Researcher: The target is phosphohistidine phosphatase: MQVFIMRHGDAALDAASDSVRPLTPCGCDESRLMANWLKGQKVDIERVLVSPFLRAEQTLDVVGDCMNLPAQVDVLPELTPCGDVGLVSAYLQALANEEIGSVLVISHLPLVGYLVSELCPGETPPMFTTSAIANVTLDESGKGTFNWQMSPCNLKMAKAI

The starting binder is a nanobody, numbered straight along its chain: QVQLQESGGGLVQAGGSLRLSCKASGITVSDYNMTWYRQAPGKERELVALILSSGSAFTVDSVKGRFTISRDNVQNTVYLEMNNLKPEDTAVYYCNAWDSRLLEDYWGQGTQVTVSS

Modeller: All structures and binding effects discussed here are inferred by computation, not observed in experiments.

Researcher: With the starting nanobody as the reference, what does T35L/S100H do?

Modeller: It comes out far behind in the prediction, with no reliable binding position. In the reference, CDR3's Ser100 hydrogen-bonds to the target's Asp74 and pairs backbone to backbone with its Val75, while Thr35 in CDR1 makes no lasting contact. Histidine may be too bulky for that close approach, but either substitution could be responsible.

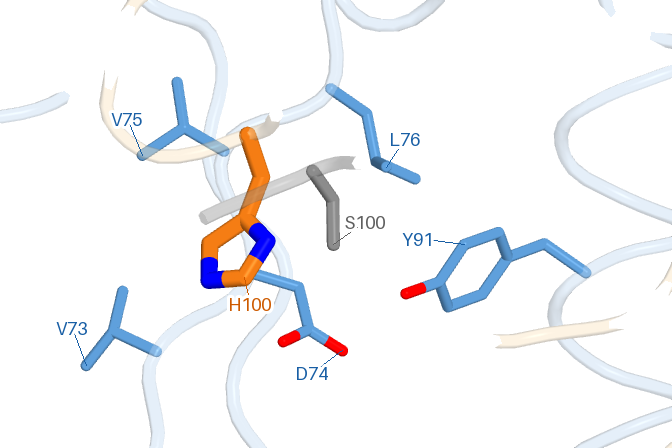
S100H near the target's Asp74, Val75 and Leu76, with the old side chain gray, the new one orange and target residues blue. The close-ups each come from a single predicted structure, whose polar contacts are dashed; the text goes by what most predictions agree on, which may be fewer bonds.

Researcher: What about R101H/L103A, both in CDR3?

Modeller: This variant comes out level, so the reference stays. Arg101 touches and hydrogen-bonds to the target's Gln72, whereas histidine bonds to the backbone of its Val73. Leu103 rests against the target's Val75 and Pro77, contacts that the shorter alanine gives up. Either these interactions matter little or the changes offset each other.

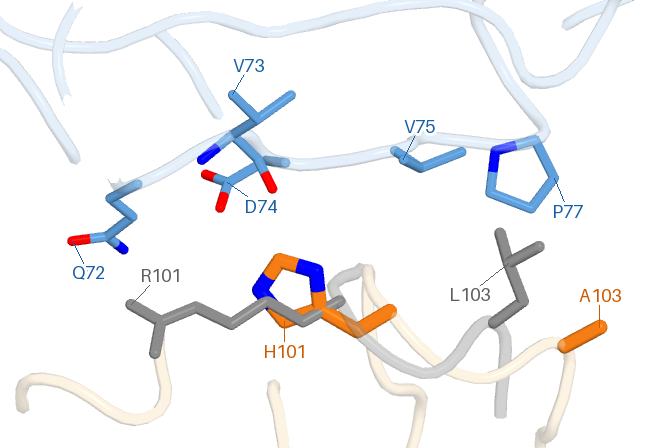
R101H/L103A beside the target's Gln72, Val73, Val75 and Pro77.

Researcher: How does S100T fare?

Modeller: It comes out ahead in the prediction and becomes the reference. Threonine keeps serine's hydrogen bond to the target's Asp74 and the backbone pairing with Val75, and also reaches Leu76. Its extra methyl group probably adds hydrophobic contact without disturbing the polar ones.

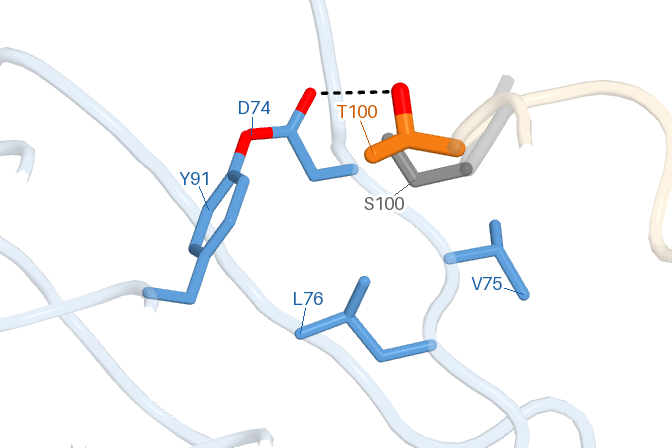
S100T with the target's Asp74, Val75, Leu76 and Tyr91.

Researcher: And L52M, in CDR2?

Modeller: The prediction puts it behind. Methionine meets the same helical patch as leucine, the target's Tyr91, Ala94 and Leu95, although the binder's Trp98 loses touch with the target's Leu76. The contacts give no firm explanation, but compact, branched leucine may fit better than a long, flexible chain.

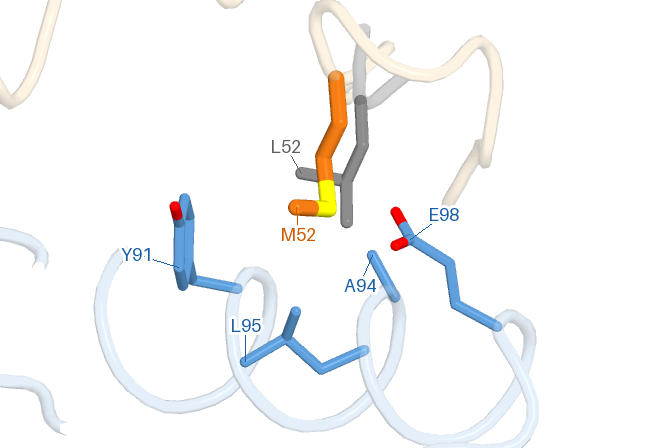
L52M against the target's Tyr91, Ala94 and Leu95.

Researcher: What happens with S54G/A57S in the same loop?

Modeller: It comes out about even and is not carried forward. Glycine gives up Ser54's hydrogen bond to the target's Glu98, while the binder's Ser56 gains a backbone bond to that residue, perhaps compensating. Position 57 stays peripheral: alanine grazes the target's Ala94 and Asn97, and serine only Ala94.

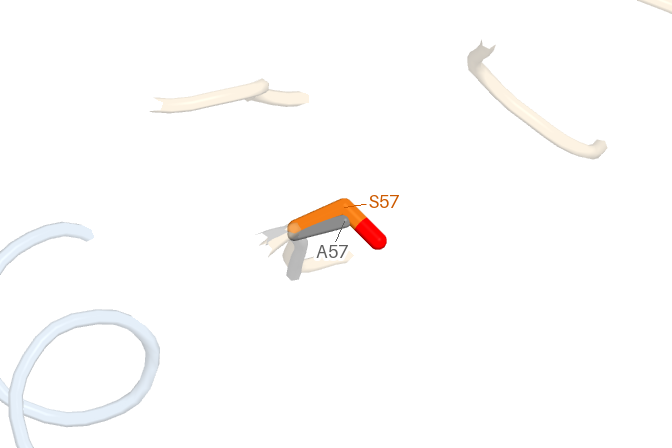
A57S, with no target residue near enough to be drawn.

Researcher: What does S56T do?

Modeller: That variant comes out far behind. Like serine, threonine touches the target's Ala94 and Glu98 and hydrogen-bonds to Glu98, but the binder's Leu52 loses contact with the target's Leu95. The added methyl might nudge CDR2 out of place, though so small a contact change hardly explains the size of the drop.

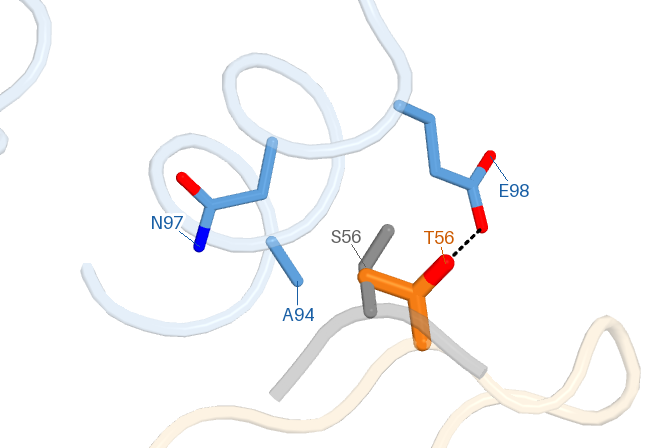
S56T near the target's Ala94, Asn97 and Glu98.

Researcher: How about L52F?

Modeller: It falls far behind in the prediction, and the nanobody cannot be placed with confidence. Phenylalanine is hydrophobic too, but its rigid ring is probably too large for the space leucine fills among the target's Tyr91, Ala94 and Leu95.

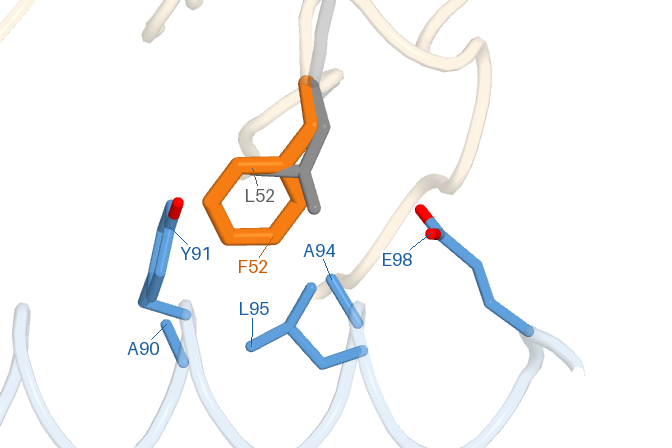
L52F laid onto the earlier design's pose, near the target's Tyr91, Ala94 and Leu95.

Researcher: And S56D?

Modeller: Far behind is where it comes out, with no dependable complex. Serine's hydroxyl can donate a hydrogen bond to the target's Glu98. Aspartate normally cannot, and it would bring two negative charges together. Since threonine also fares poorly, both size and charge may matter here.

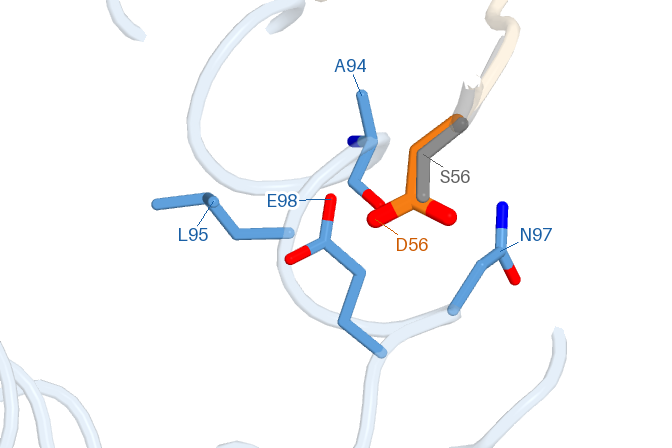
S56D laid onto the earlier design's pose, near the target's Ala94, Asn97 and Glu98.

Researcher: What does F58K do in CDR2?

Modeller: This one comes out ahead, so the reference now carries S100T/F58K. Both side chains lie against the target's Ala90 and Gln93, so the contacts leave the gain unexplained. Lysine's hydrocarbon stem may cover that helix surface adequately while its charged tip is more comfortable in water than an aromatic ring.

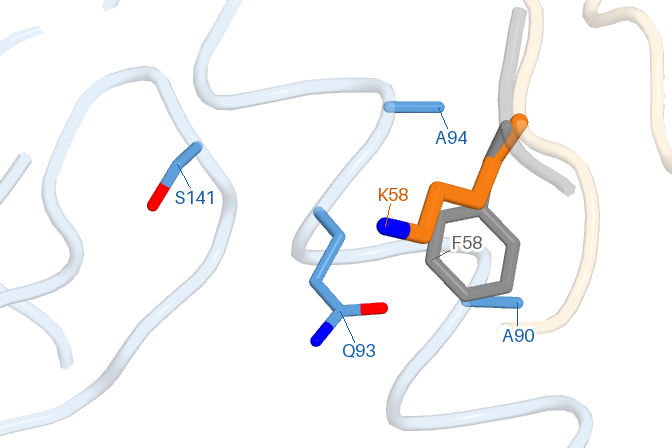
F58K beside the target's Ala90, Gln93 and Ala94.

Researcher: How does T100K compare?

Modeller: The prediction leaves it far behind, without a trustworthy binding position. In this reference, Thr100 nestles among the target's Asp74, Leu76 and Tyr91, hydrogen-bonding to Asp74 and pairing with the Val75 backbone. Lysine could in principle form a salt bridge with Asp74, but it is probably too long for this site.

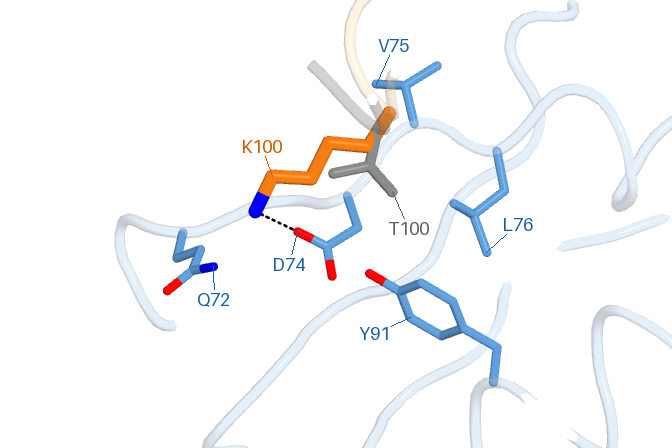
T100K with the target's Asp74, Val75, Leu76 and Tyr91.

Researcher: What about S54Y/R101T?

Modeller: The pair comes out far behind, and the placement becomes uncertain. In the reference, Ser54 hydrogen-bonds to the target's Glu98, while Arg101 now only brushes its Gln72. That makes crowding by tyrosine the likelier cause, although neither substitution is tested alone.

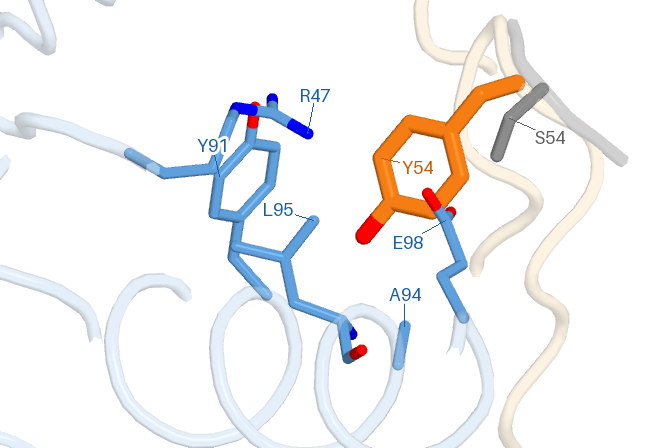
S54Y laid onto the earlier design's pose, near the target's Tyr91, Leu95 and Glu98.

Researcher: And W98S, in CDR3?

Modeller: It comes out behind in the prediction. Tryptophan spans the target's Leu76, Leu87 and Tyr91, whereas serine keeps no regular contact. New hydrogen bonds appear from the binder's Asn33 to the target's Tyr91 and from the binder's Lys58 to the target's Gln93, but they apparently cannot replace the large hydrophobic ring.

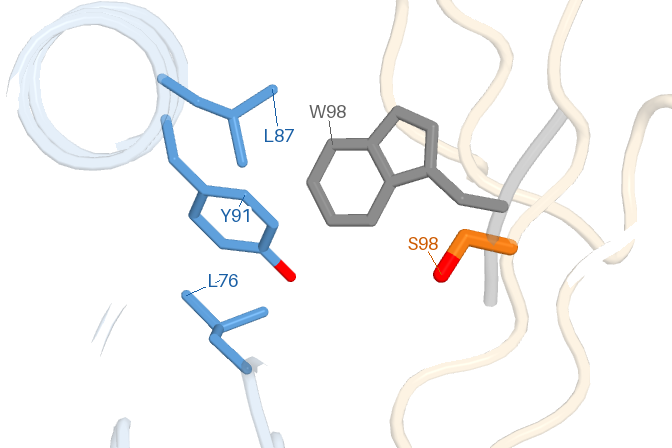
W98S facing the target's Leu76, Leu87 and Tyr91.

Researcher: What is the effect of L52E/L103K?

Modeller: This variant lands far behind, with no convincing docked arrangement. Both leucines meet largely nonpolar target surfaces: Leu52 at Tyr91, Ala94 and Leu95, and Leu103 at Val75 and Pro77. Burying a charge in either place is probably costly, but their separate effects are unknown.

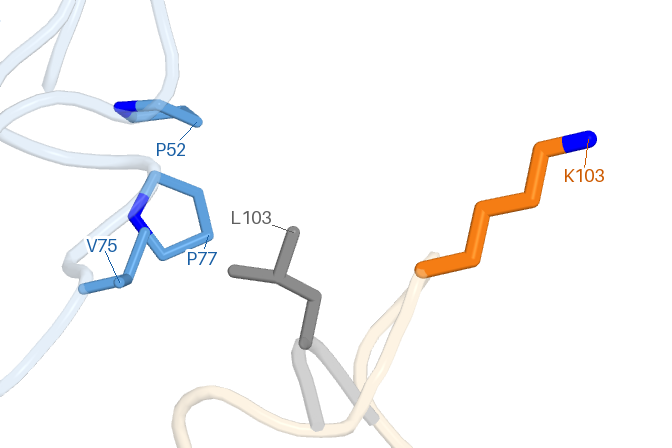
L103K laid onto the earlier design's pose, near the target's Pro52, Val75 and Pro77.

Researcher: How does R101D/L103F fare?

Modeller: It comes out ahead in the prediction, and both substitutions join the reference. Phenylalanine keeps leucine's contacts with the target's Val75 and Pro77 and extends to its Pro52. Aspartate makes no persistent contact where arginine skimmed the target's Gln72, and the binder's Trp98 loses the target's Leu76. Aromatic rings sit well against prolines, a plausible source of the gain, but the charge reversal could also contribute.

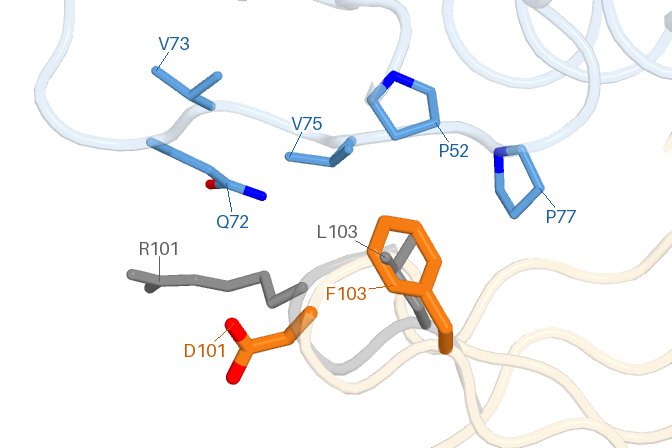
R101D/L103F with the target's Pro52, Gln72, Val75 and Pro77.

Researcher: What does T100K/F103L do from there?

Modeller: It comes out far behind. Of threonine's target partners, lysine keeps only Asp74, losing Leu76, Tyr91 and the backbone pairing with Val75. Leucine reaches the target's Pro77 but not its Pro52 or Val75, although the binder's Trp98 regains the target's Leu76. T100K alone was already very unfavorable, so it probably explains much of this loss.

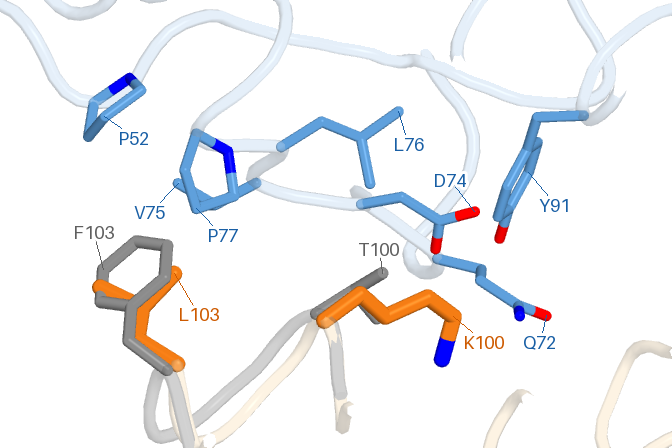
T100K/F103L near the target's Pro52, Asp74, Val75, Leu76 and Pro77.

Researcher: And L52F on this reference?

Modeller: Again the prediction puts it far behind. The nanobody adopts a different pose, with Phe52 against the target's Asp29 and Glu30 instead of Tyr91, Ala94 and Leu95. This supports the inference that the ring does not fit the original patch.

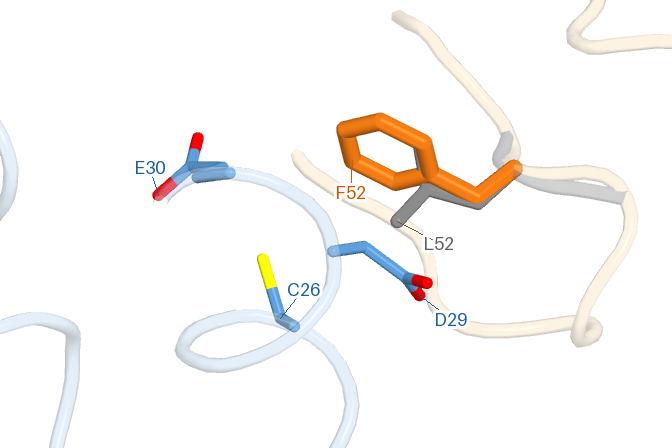
L52F with the old binder laid onto the new pose, near the target's Cys26, Asp29 and Glu30.

Researcher: What about K58R/F103S?

Modeller: Together they come out far behind. Lys58 lies along the target's Ala90, Gln93 and Ala94 in this reference. Arginine drops Ala94 but hydrogen-bonds to the target's Gln93 and Ser141 backbone. Serine loses phenylalanine's hold on the target's Pro52, Val75 and Pro77, while the binder's Trp98 recovers the target's Leu76. The missing ring may outweigh the new bonds, though arginine could share the blame.

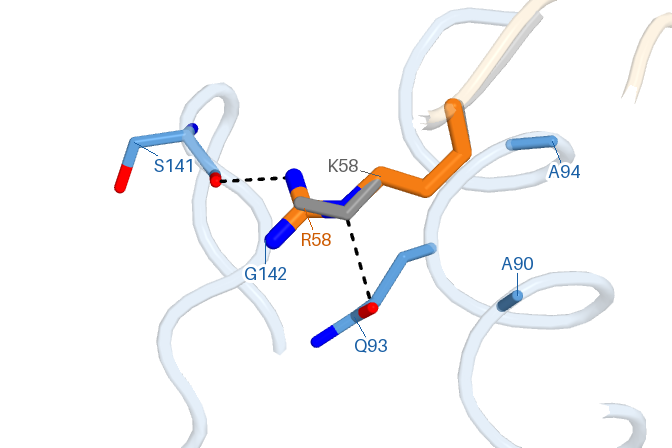
K58R beside the target's Ala90, Gln93, Ala94 and Ser141.

Researcher: Which design is best overall?

Modeller: The one carrying F58K/S100T/R101D/L103F, which comes out far ahead of the start in the prediction and has a confidently modelled interface: QVQLQESGGGLVQAGGSLRLSCKASGITVSDYNMTWYRQAPGKERELVALILSSGSAKTVDSVKGRFTISRDNVQNTVYLEMNNLKPEDTAVYYCNAWDTDLFEDYWGQGTQVTVSS

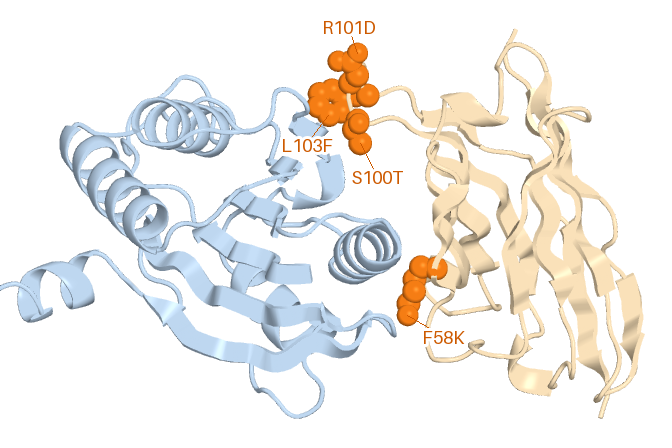
The whole final complex, with the target pale blue, the binder pale orange and side chains that differ from the start shown as orange spheres.

Researcher: What does this target want from a binder?

Modeller: The predictions favor close-fitting hydrophobic cover of the target's helix from Leu87 to Leu95, with small polar residues alongside. The binder's Leu47 meets Leu87, its Leu50 meets Ala90 and Tyr91, and its Trp98 covers Leu87 and Tyr91. The two leucines are untested, but shrinking the tryptophan is unfavorable. Binder position 52 prefers leucine over methionine and especially phenylalanine.

At the target's Glu98, the predictions favor serine at binder position 56, while 54 appears to tolerate a small residue. Lysine suits binder position 58, along the target's Ala90, Gln93 and Ala94.

At the target's strand, threonine is preferred at binder position 100, where it touches Asp74, Leu76 and Tyr91 and pairs with the Val75 backbone. Phenylalanine at binder position 103, favored together with Asp101, covers the target's Pro52, Val75 and Pro77.

The predictions argue against extra bulk at binder positions 52, 56 and 100, an acid facing the target's Glu98, charges on the nonpolar patches, and trading broad hydrophobic contact for additional hydrogen bonds.